Researcher: An exposed isoleucine among charged helical residues marks this site on chloroplastic PsbQ-like protein 3 from Arabidopsis thaliana.

The target: SSSANAADFFNFGAPPPEPERTVELAQEGLRKNAENIKRIKEIMIEKKLWKEGGKELRRSASNMKQDFYLIIQAKPPKDRPLFRSLYSSLFNSITKMDYAARDGDETKVLEYYINIVAILDDIFPRI

The starting 74-residue minibinder: DKEATIDEVLRILGTNDPEVREALRIAVENADPAVQRALRSILRRKVAQGKPGAAIRTAKLFAKHLKKEAEARQ

Backbone model:
């Protein structure tokens, strides 16, 4: 049964929507996943666990994209181009790190890791 | 020699900025040799791409990261 008043009871006849993610939760999630990338570098380089590290890297990246998108949408429109540029630089470097790891290329993994860390440290004071 | 390495990287970056020298010193003191080589490589690449300002920013930000990690181990 549905009616105009049924819209006020959001769980009637359908499962409730997932809770809205706040900008504050997105910022905290971004920080947590950024710390994960630092550990992933150690998994890859020190433990030589390239496949496991790559899987974790891709998972962390996916979560960070979702959070970063929410953070960008919360910015004034005039500031969004800067954040989109930082987003692009970050995730291009993460993708290159993932591909370097698939090749077992320690030097390139470290190069992209250094760039990723620098980009993240450029992002965090601005969010 | 640590100072000779730092001087070489400063020449590559095209700067005498004392803050950049300090950042490079932090990297030499706190990163293992493989990380130091990777850092030099990415900085040289950014300069070759015509982005020396980005290279300088990368060096400073990465040094800050290394210092935080060194302090956390204490």
């Amino acid at each position: 049964s549905s009616s105009a008043n049924a819209a006020d009871f959001f769980n009637f006849g359908a499962p409730p929507p997932e809770p809205e993610r706040t900008v504050e939760l997105a910022q905290e999630g971004l920080r947590k996943n950024a710390e994960n990338i630092k550990r992933i570098k150690e998994i890859m380089i020190e433990k030589k666990l390239w496949k496991e590290g790559g899987k974790e890297l891709r998972r962390s990246a996916s979560n960070m994209k979702q959070d970063f998108y929410l953070i960008i949408q919360a910015k004034p429109p005039k500031d969004r181009p800067l954040f989109r540029s930082l987003y692009s630089s970050l995730f291009n470097s993460i993708t290159k790190m993932d591909y370097a790891a698939r090749d077992g290329d320690e030097t390139k993994v470290l190069e992209y890791y250094i760039n990723i860390v620098a980009i993240l440290d450029d992002i965090f004071p601005r969010i | 020699d640590k100072e000779a390495t730092i001087d070489e990287v400063l020449r590559i970056l095209g700067t005498n900025d004392p803050e950049v020298r300090e950042a490079l010193r932090i990297a030499v003191e706190n990163a293992d040799p493989a990380v130091q080589r990777a850092l030099r490589s990415i900085l040289r690449r950014k300069v070759a791409q015509g982005k020396p300002g980005a290279a300088i920013r990368t060096a400073k930000l990465f040094a800050k990261h290394l210092k935080k990690e060194a302090e956390a181990r204490q």

Modeller: Every structure and binding effect here is a prediction, not an experimental finding. Each variant is compared with the parent, the best binder so far.

Researcher: Binder Thr58, in helix 4, rests against target Ala118. Is binding better with isoleucine in its place, or not?

Modeller: Not. Predicted binding is far worse. No reliable pose emerges; perhaps the larger side chain doesn't fit.

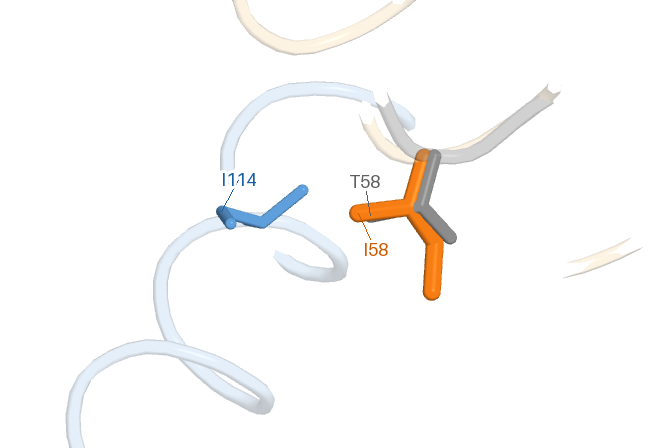
Isoleucine (orange) in place of Thr58 (gray), with target Ile114 (blue) and the old binder overlaid on the new pose. Here and below, any dashes link polar atoms that lie close in one sampled model; the discussion ignores those that don't recur across predictions.

Researcher: Ala38, in helix 3, meets target Leu110 and Glu111. Does phenylalanine in its place help or hurt?

Modeller: It hurts predicted binding badly. The docking becomes uncertain, suggesting too little room for a ring.

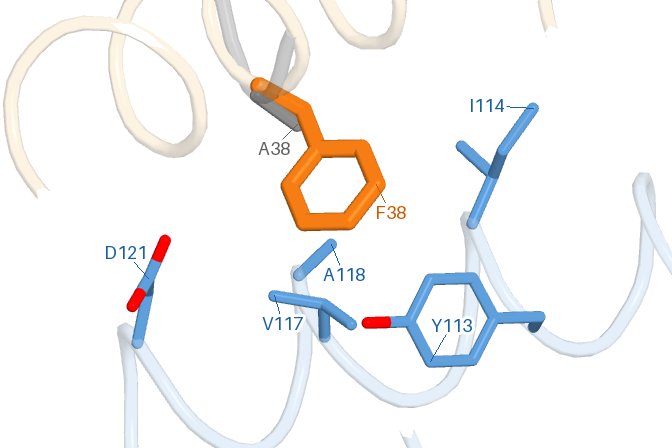
Phenylalanine in place of Ala38, binders overlaid, with target Tyr113, Ile114 and Val117.

Researcher: Leu61 touches target Ala118, Asp121 and Asp122, and His65 touches target Val117. Are serine, valine, lysine and phenylalanine in place of Ala38, Thr58, Leu61 and His65, respectively, an improvement?

Modeller: No, a large predicted step backward. Without a dependable pose, the cause is unclear.

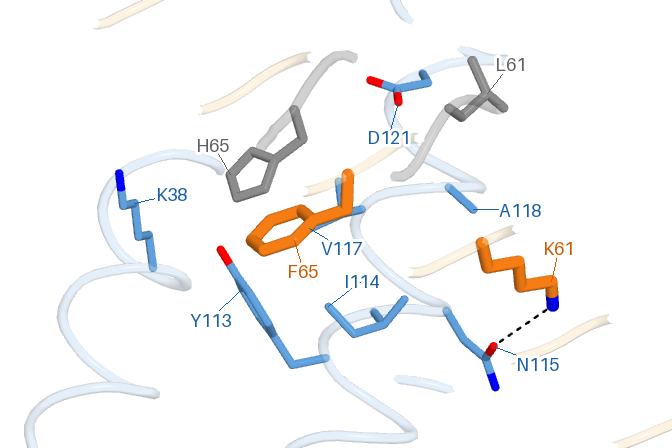
Phenylalanine and lysine in place of His65 and Leu61, with target Val117, Ala118 and Asp121.

Researcher: Take valine, lysine, isoleucine and asparagine in place of Ala27, Ala54, Thr58 and His65; the first two positions lack steady target contacts. True or false: binding weakens.

Modeller: True, greatly, in the prediction. The pose is unresolved, and Ile58, damaging alone, may suffice to explain it.

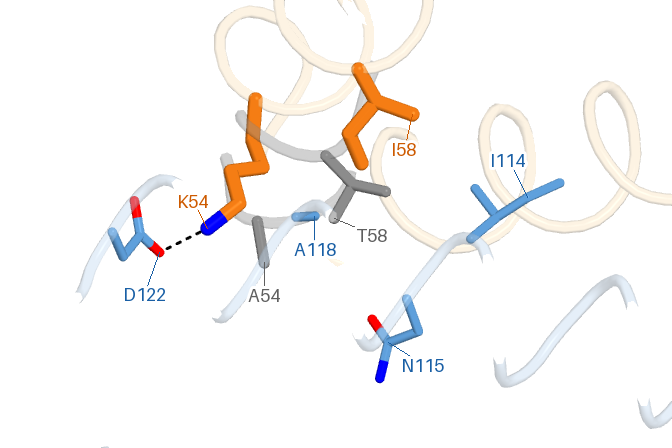
Isoleucine and lysine in place of Thr58 and Ala54, with target Asn115, Ala118 and Asp122.

Researcher: In helix 3, Ser41 hydrogen-bonds to target Glu111, Ile42 leans on it, and Arg37 has no steady partner. Would asparagine, valine and lysine in their respective places leave binding unaffected?

Modeller: No, predicted binding rises, and this becomes the parent. Asn41 keeps the hydrogen bond, while Val42 adds target Ile114. That hydrophobic contact may help, though no substitution is isolated.

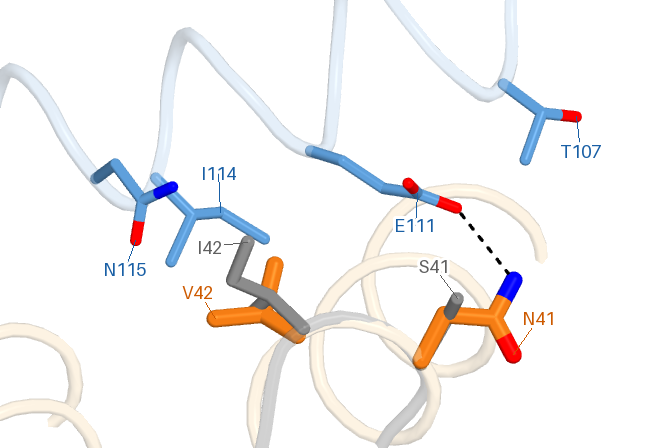
Valine and asparagine in place of Ile42 and Ser41, with target Glu111 and Ile114.

Researcher: Arg45 forms a salt bridge with target Glu111, which Ala38 and Val42 also touch. Is binding better with arginine, phenylalanine and asparagine in place of Ala38, Val42 and Arg45?

Modeller: No, it is predicted to be far worse. No convincing complex forms, possibly because two bulky side chains hold helix 3 away.

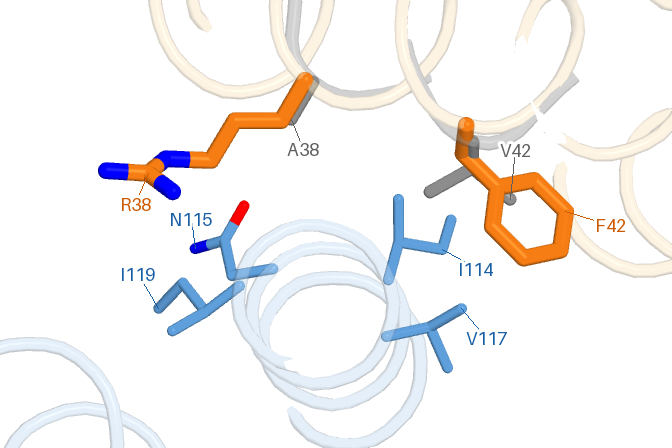
Arginine and phenylalanine in place of Ala38 and Val42, binders overlaid, with target Ile114 and Asn115.

Researcher: Does alanine in place of Leu61, which lies against target Ala118, Asp121 and Asp122, help or hurt?

Modeller: It helps predicted binding and carries forward. Ala61 keeps the first two contacts, while binder Lys64 and Glu69 gain salt bridges to target Asp121 and Lys38. The smaller side chain probably lets helix 4 settle closer.

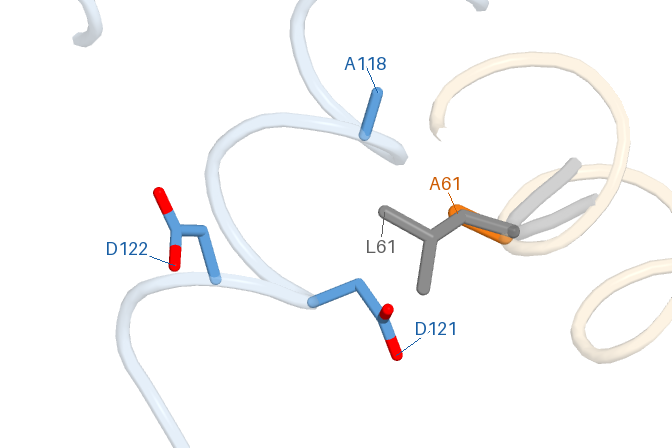
Alanine in place of Leu61, with target Ala118, Asp121 and Asp122.

Researcher: Consider phenylalanine, lysine, leucine and glutamate in place of Val9, Pro33, Ala34 and Lys68. Only Ala34 reaches the target, grazing its Glu106 and Leu110. Is this an improvement?

Modeller: Yes, a slight predicted one, and all four carry forward. Leu34 sits against both residues, plausibly extending the hydrophobic contact, though its share is uncertain. Binder His65 gains target Lys38, and Glu69 switches its bridge to target Lys41, near the like-charged target Glu46.

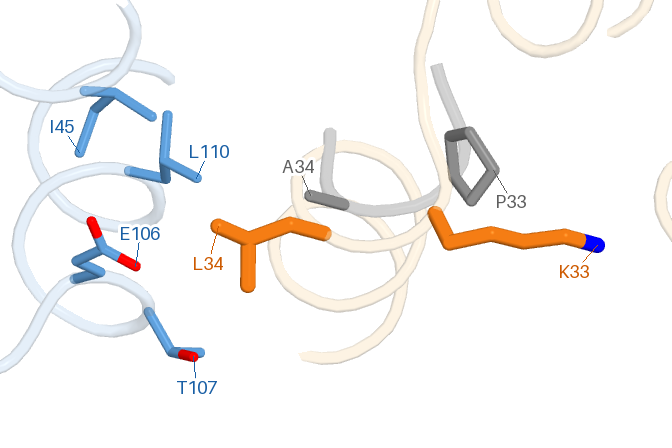
Leucine and lysine in place of Ala34 and Pro33, with target Glu106 and Leu110.

Researcher: Lys37 now touches target Thr107, Thr58 and Ala61 share target Ala118, and Phe62 covers target Tyr113, Ile114 and Val117. True or false: alanine, glycine, proline and methionine in place of these four binder residues weaken binding.

Modeller: True, the predicted loss is large. Ala37 and Gly58 lose contact, Met62 misses target Tyr113, and binder Lys46 loses its hydrogen bond to target Asn115. Glycine and proline may also destabilize helix 4.

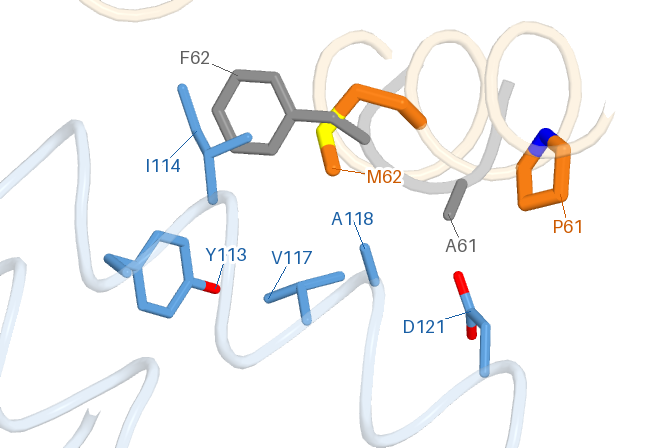
Methionine and proline in place of Phe62 and Ala61, with target Tyr113, Ile114 and Asp121.

Researcher: His65 contacts target Lys38, Tyr113 and Val117, hydrogen-bonding to the tyrosine. Would lysine, asparagine and glutamine in place of noncontacting Ala4, salt-bridged Arg45 and His65 leave binding unaffected?

Modeller: Yes, essentially, as modelled, so the parent stays. Asn45 loses the bridge, and Gln65 keeps only target Val117. The lost contacts seem dispensable or compensated.

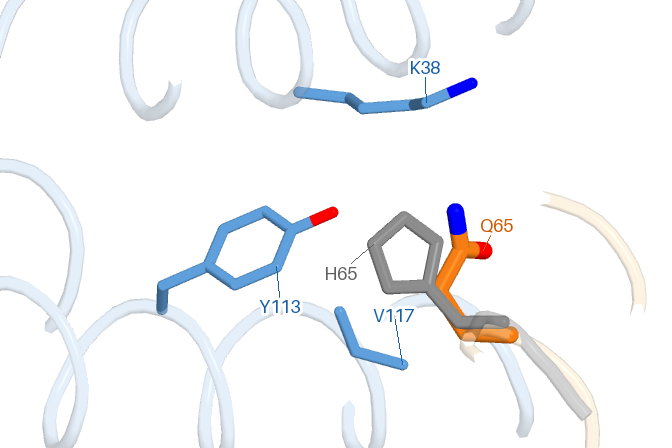
Glutamine in place of His65, with target Lys38, Tyr113 and Val117.

Researcher: Leu34 and Ala38 share target Leu110, and Thr58 meets target Ala118. Is binding better with isoleucine in place of Leu34 and leucine in place of both Ala38 and Thr58?

Modeller: No, it is computed to be worse. The binder shifts, putting Leu38 against target Ile45 and Glu106, and Leu58 against target Ile114. Added bulk probably displaces it.

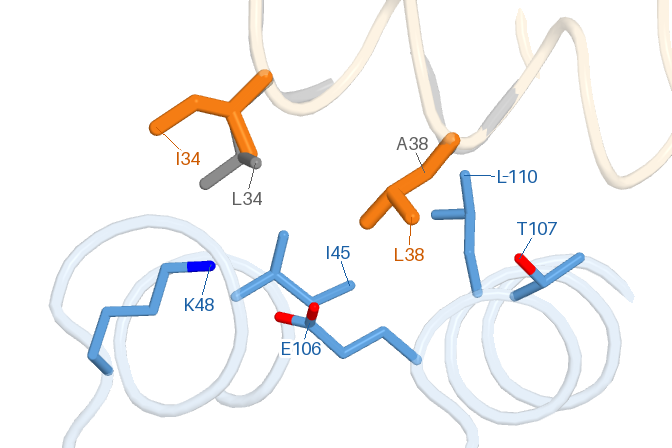
Leucine and isoleucine in place of Ala38 and Leu34, binders overlaid, with target Ile45, Glu106 and Leu110.

Researcher: Do asparagine, lysine, arginine and leucine in place of Arg45, Ala48, Gly53 and His65 help or hurt? The middle two positions lack steady target contacts.

Modeller: Neither, by prediction. Leu65 touches the same target residues as histidine without the hydrogen bond, suggesting that bond matters little.

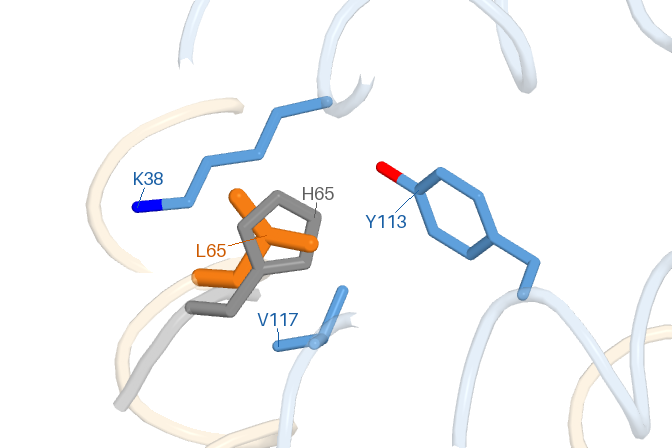
Leucine in place of His65, with target Lys38, Tyr113 and Val117.

Researcher: Are valine, valine and isoleucine in place of noncontacting Phe9, Ile12 and Leu43, plus glutamine in place of His65, an improvement?

Modeller: No, predicted binding is roughly equal. Gln65 touches target Val117 and hydrogen-bonds to target Tyr113, apparently standing in for histidine.

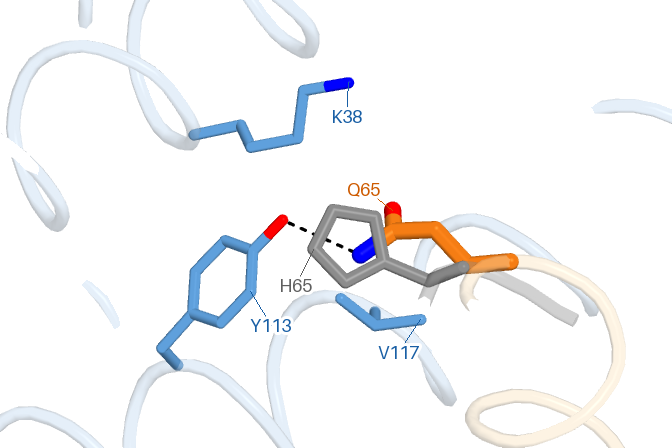
Glutamine in place of His65, with target Lys38, Tyr113 and Val117.

Researcher: Take valine and leucine in place of noncontacting Ile12 and Arg40, with lysine and glutamine in place of Arg45 and His65. True or false: binding weakens.

Modeller: False; it is expected to bind about as well. Lys45 has no steady partner and Gln65 retains only target Val117, again suggesting tolerant positions.

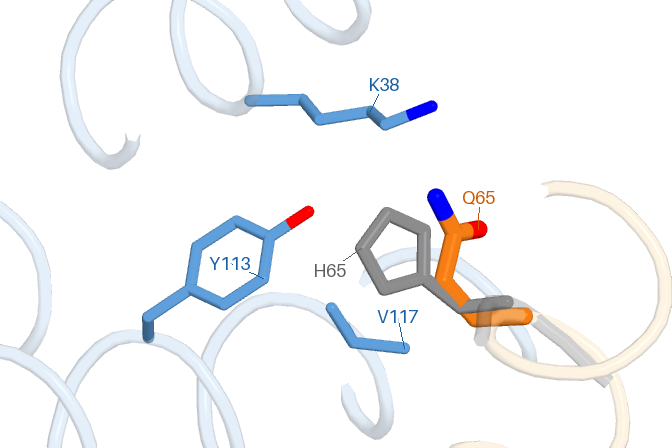
Glutamine in place of His65, with target Lys38, Tyr113 and Val117.

Researcher: Leu34 meets target Glu106 and Leu110, and Val42 meets target Glu111 and Ile114. Would alanine, isoleucine and phenylalanine in place of Leu34, Val42 and His65 leave binding unaffected?

Modeller: No, predicted binding drops. Phe65 keeps histidine's neighbours, but Ala34 and Ile42 only brush the target, so looser helix 3 packing is a plausible cause.

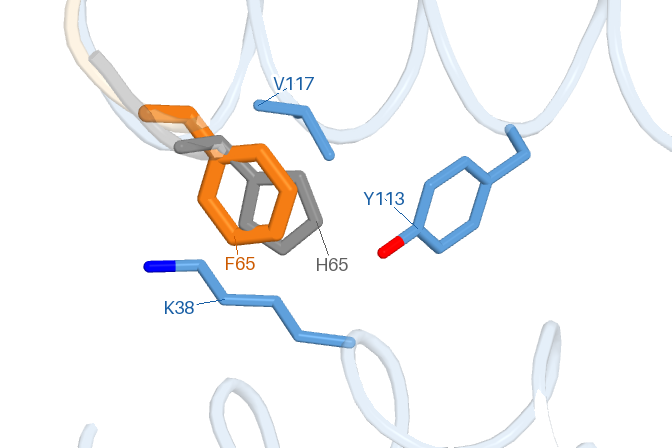
Phenylalanine in place of His65, with target Lys38, Tyr113 and Val117.

Researcher: Arg45 bridges to target Glu111 but lies near target Lys108. Is binding better with just lysine in its place?

Modeller: Not better; predicted binding is about unchanged. Lys45 makes no steady contact, so losing the attraction may be offset by losing the repulsion.

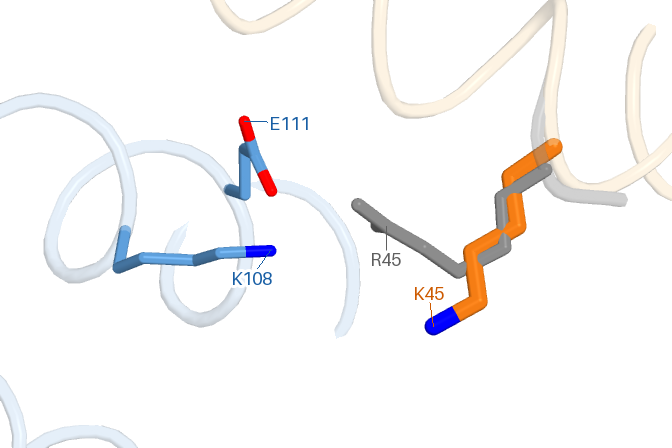
Lysine in place of Arg45, with target Lys108 and Glu111.

Researcher: Which design ranks highest overall?

Modeller: The standing parent: DKEATIDEFLRILGTNDPEVREALRIAVENADKLVQKALRNVLRRKVAQGKPGAAIRTAKAFAKHLKEEAEARQ

It differs from the start by Phe9, Lys33, Leu34, Lys37, Asn41, Val42, Ala61 and Glu68. Its predicted binding is far better, with a confidently modelled interface.

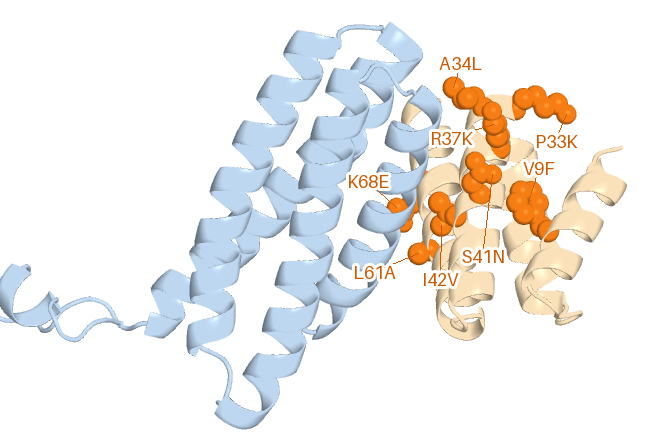
The final complex, with the target pale blue, the binder pale orange and side chains that differ from the start as orange spheres.

Researcher: What does this target want from a binder?

Modeller: The predictions favor helices 3 and 4 fitting closely over target Leu110, Ile114, Val117 and Ala118. Binder Leu34, Val35, Leu39, Val42 and Phe62 supply hydrophobic cover, while Ala38, Thr58 and Ala61 keep the apparently tight spots compact. Around them, binder Asn41, Lys46 and Lys64 offer polar partners to target Glu111, Asn115 and Asp121.

Binder position 45 tolerates lysine or asparagine, and 65 glutamine or leucine. The predictions argue against bulk at 38, 58 and 61 and, less certainly, against glycine or proline within the contact stretch of helix 4.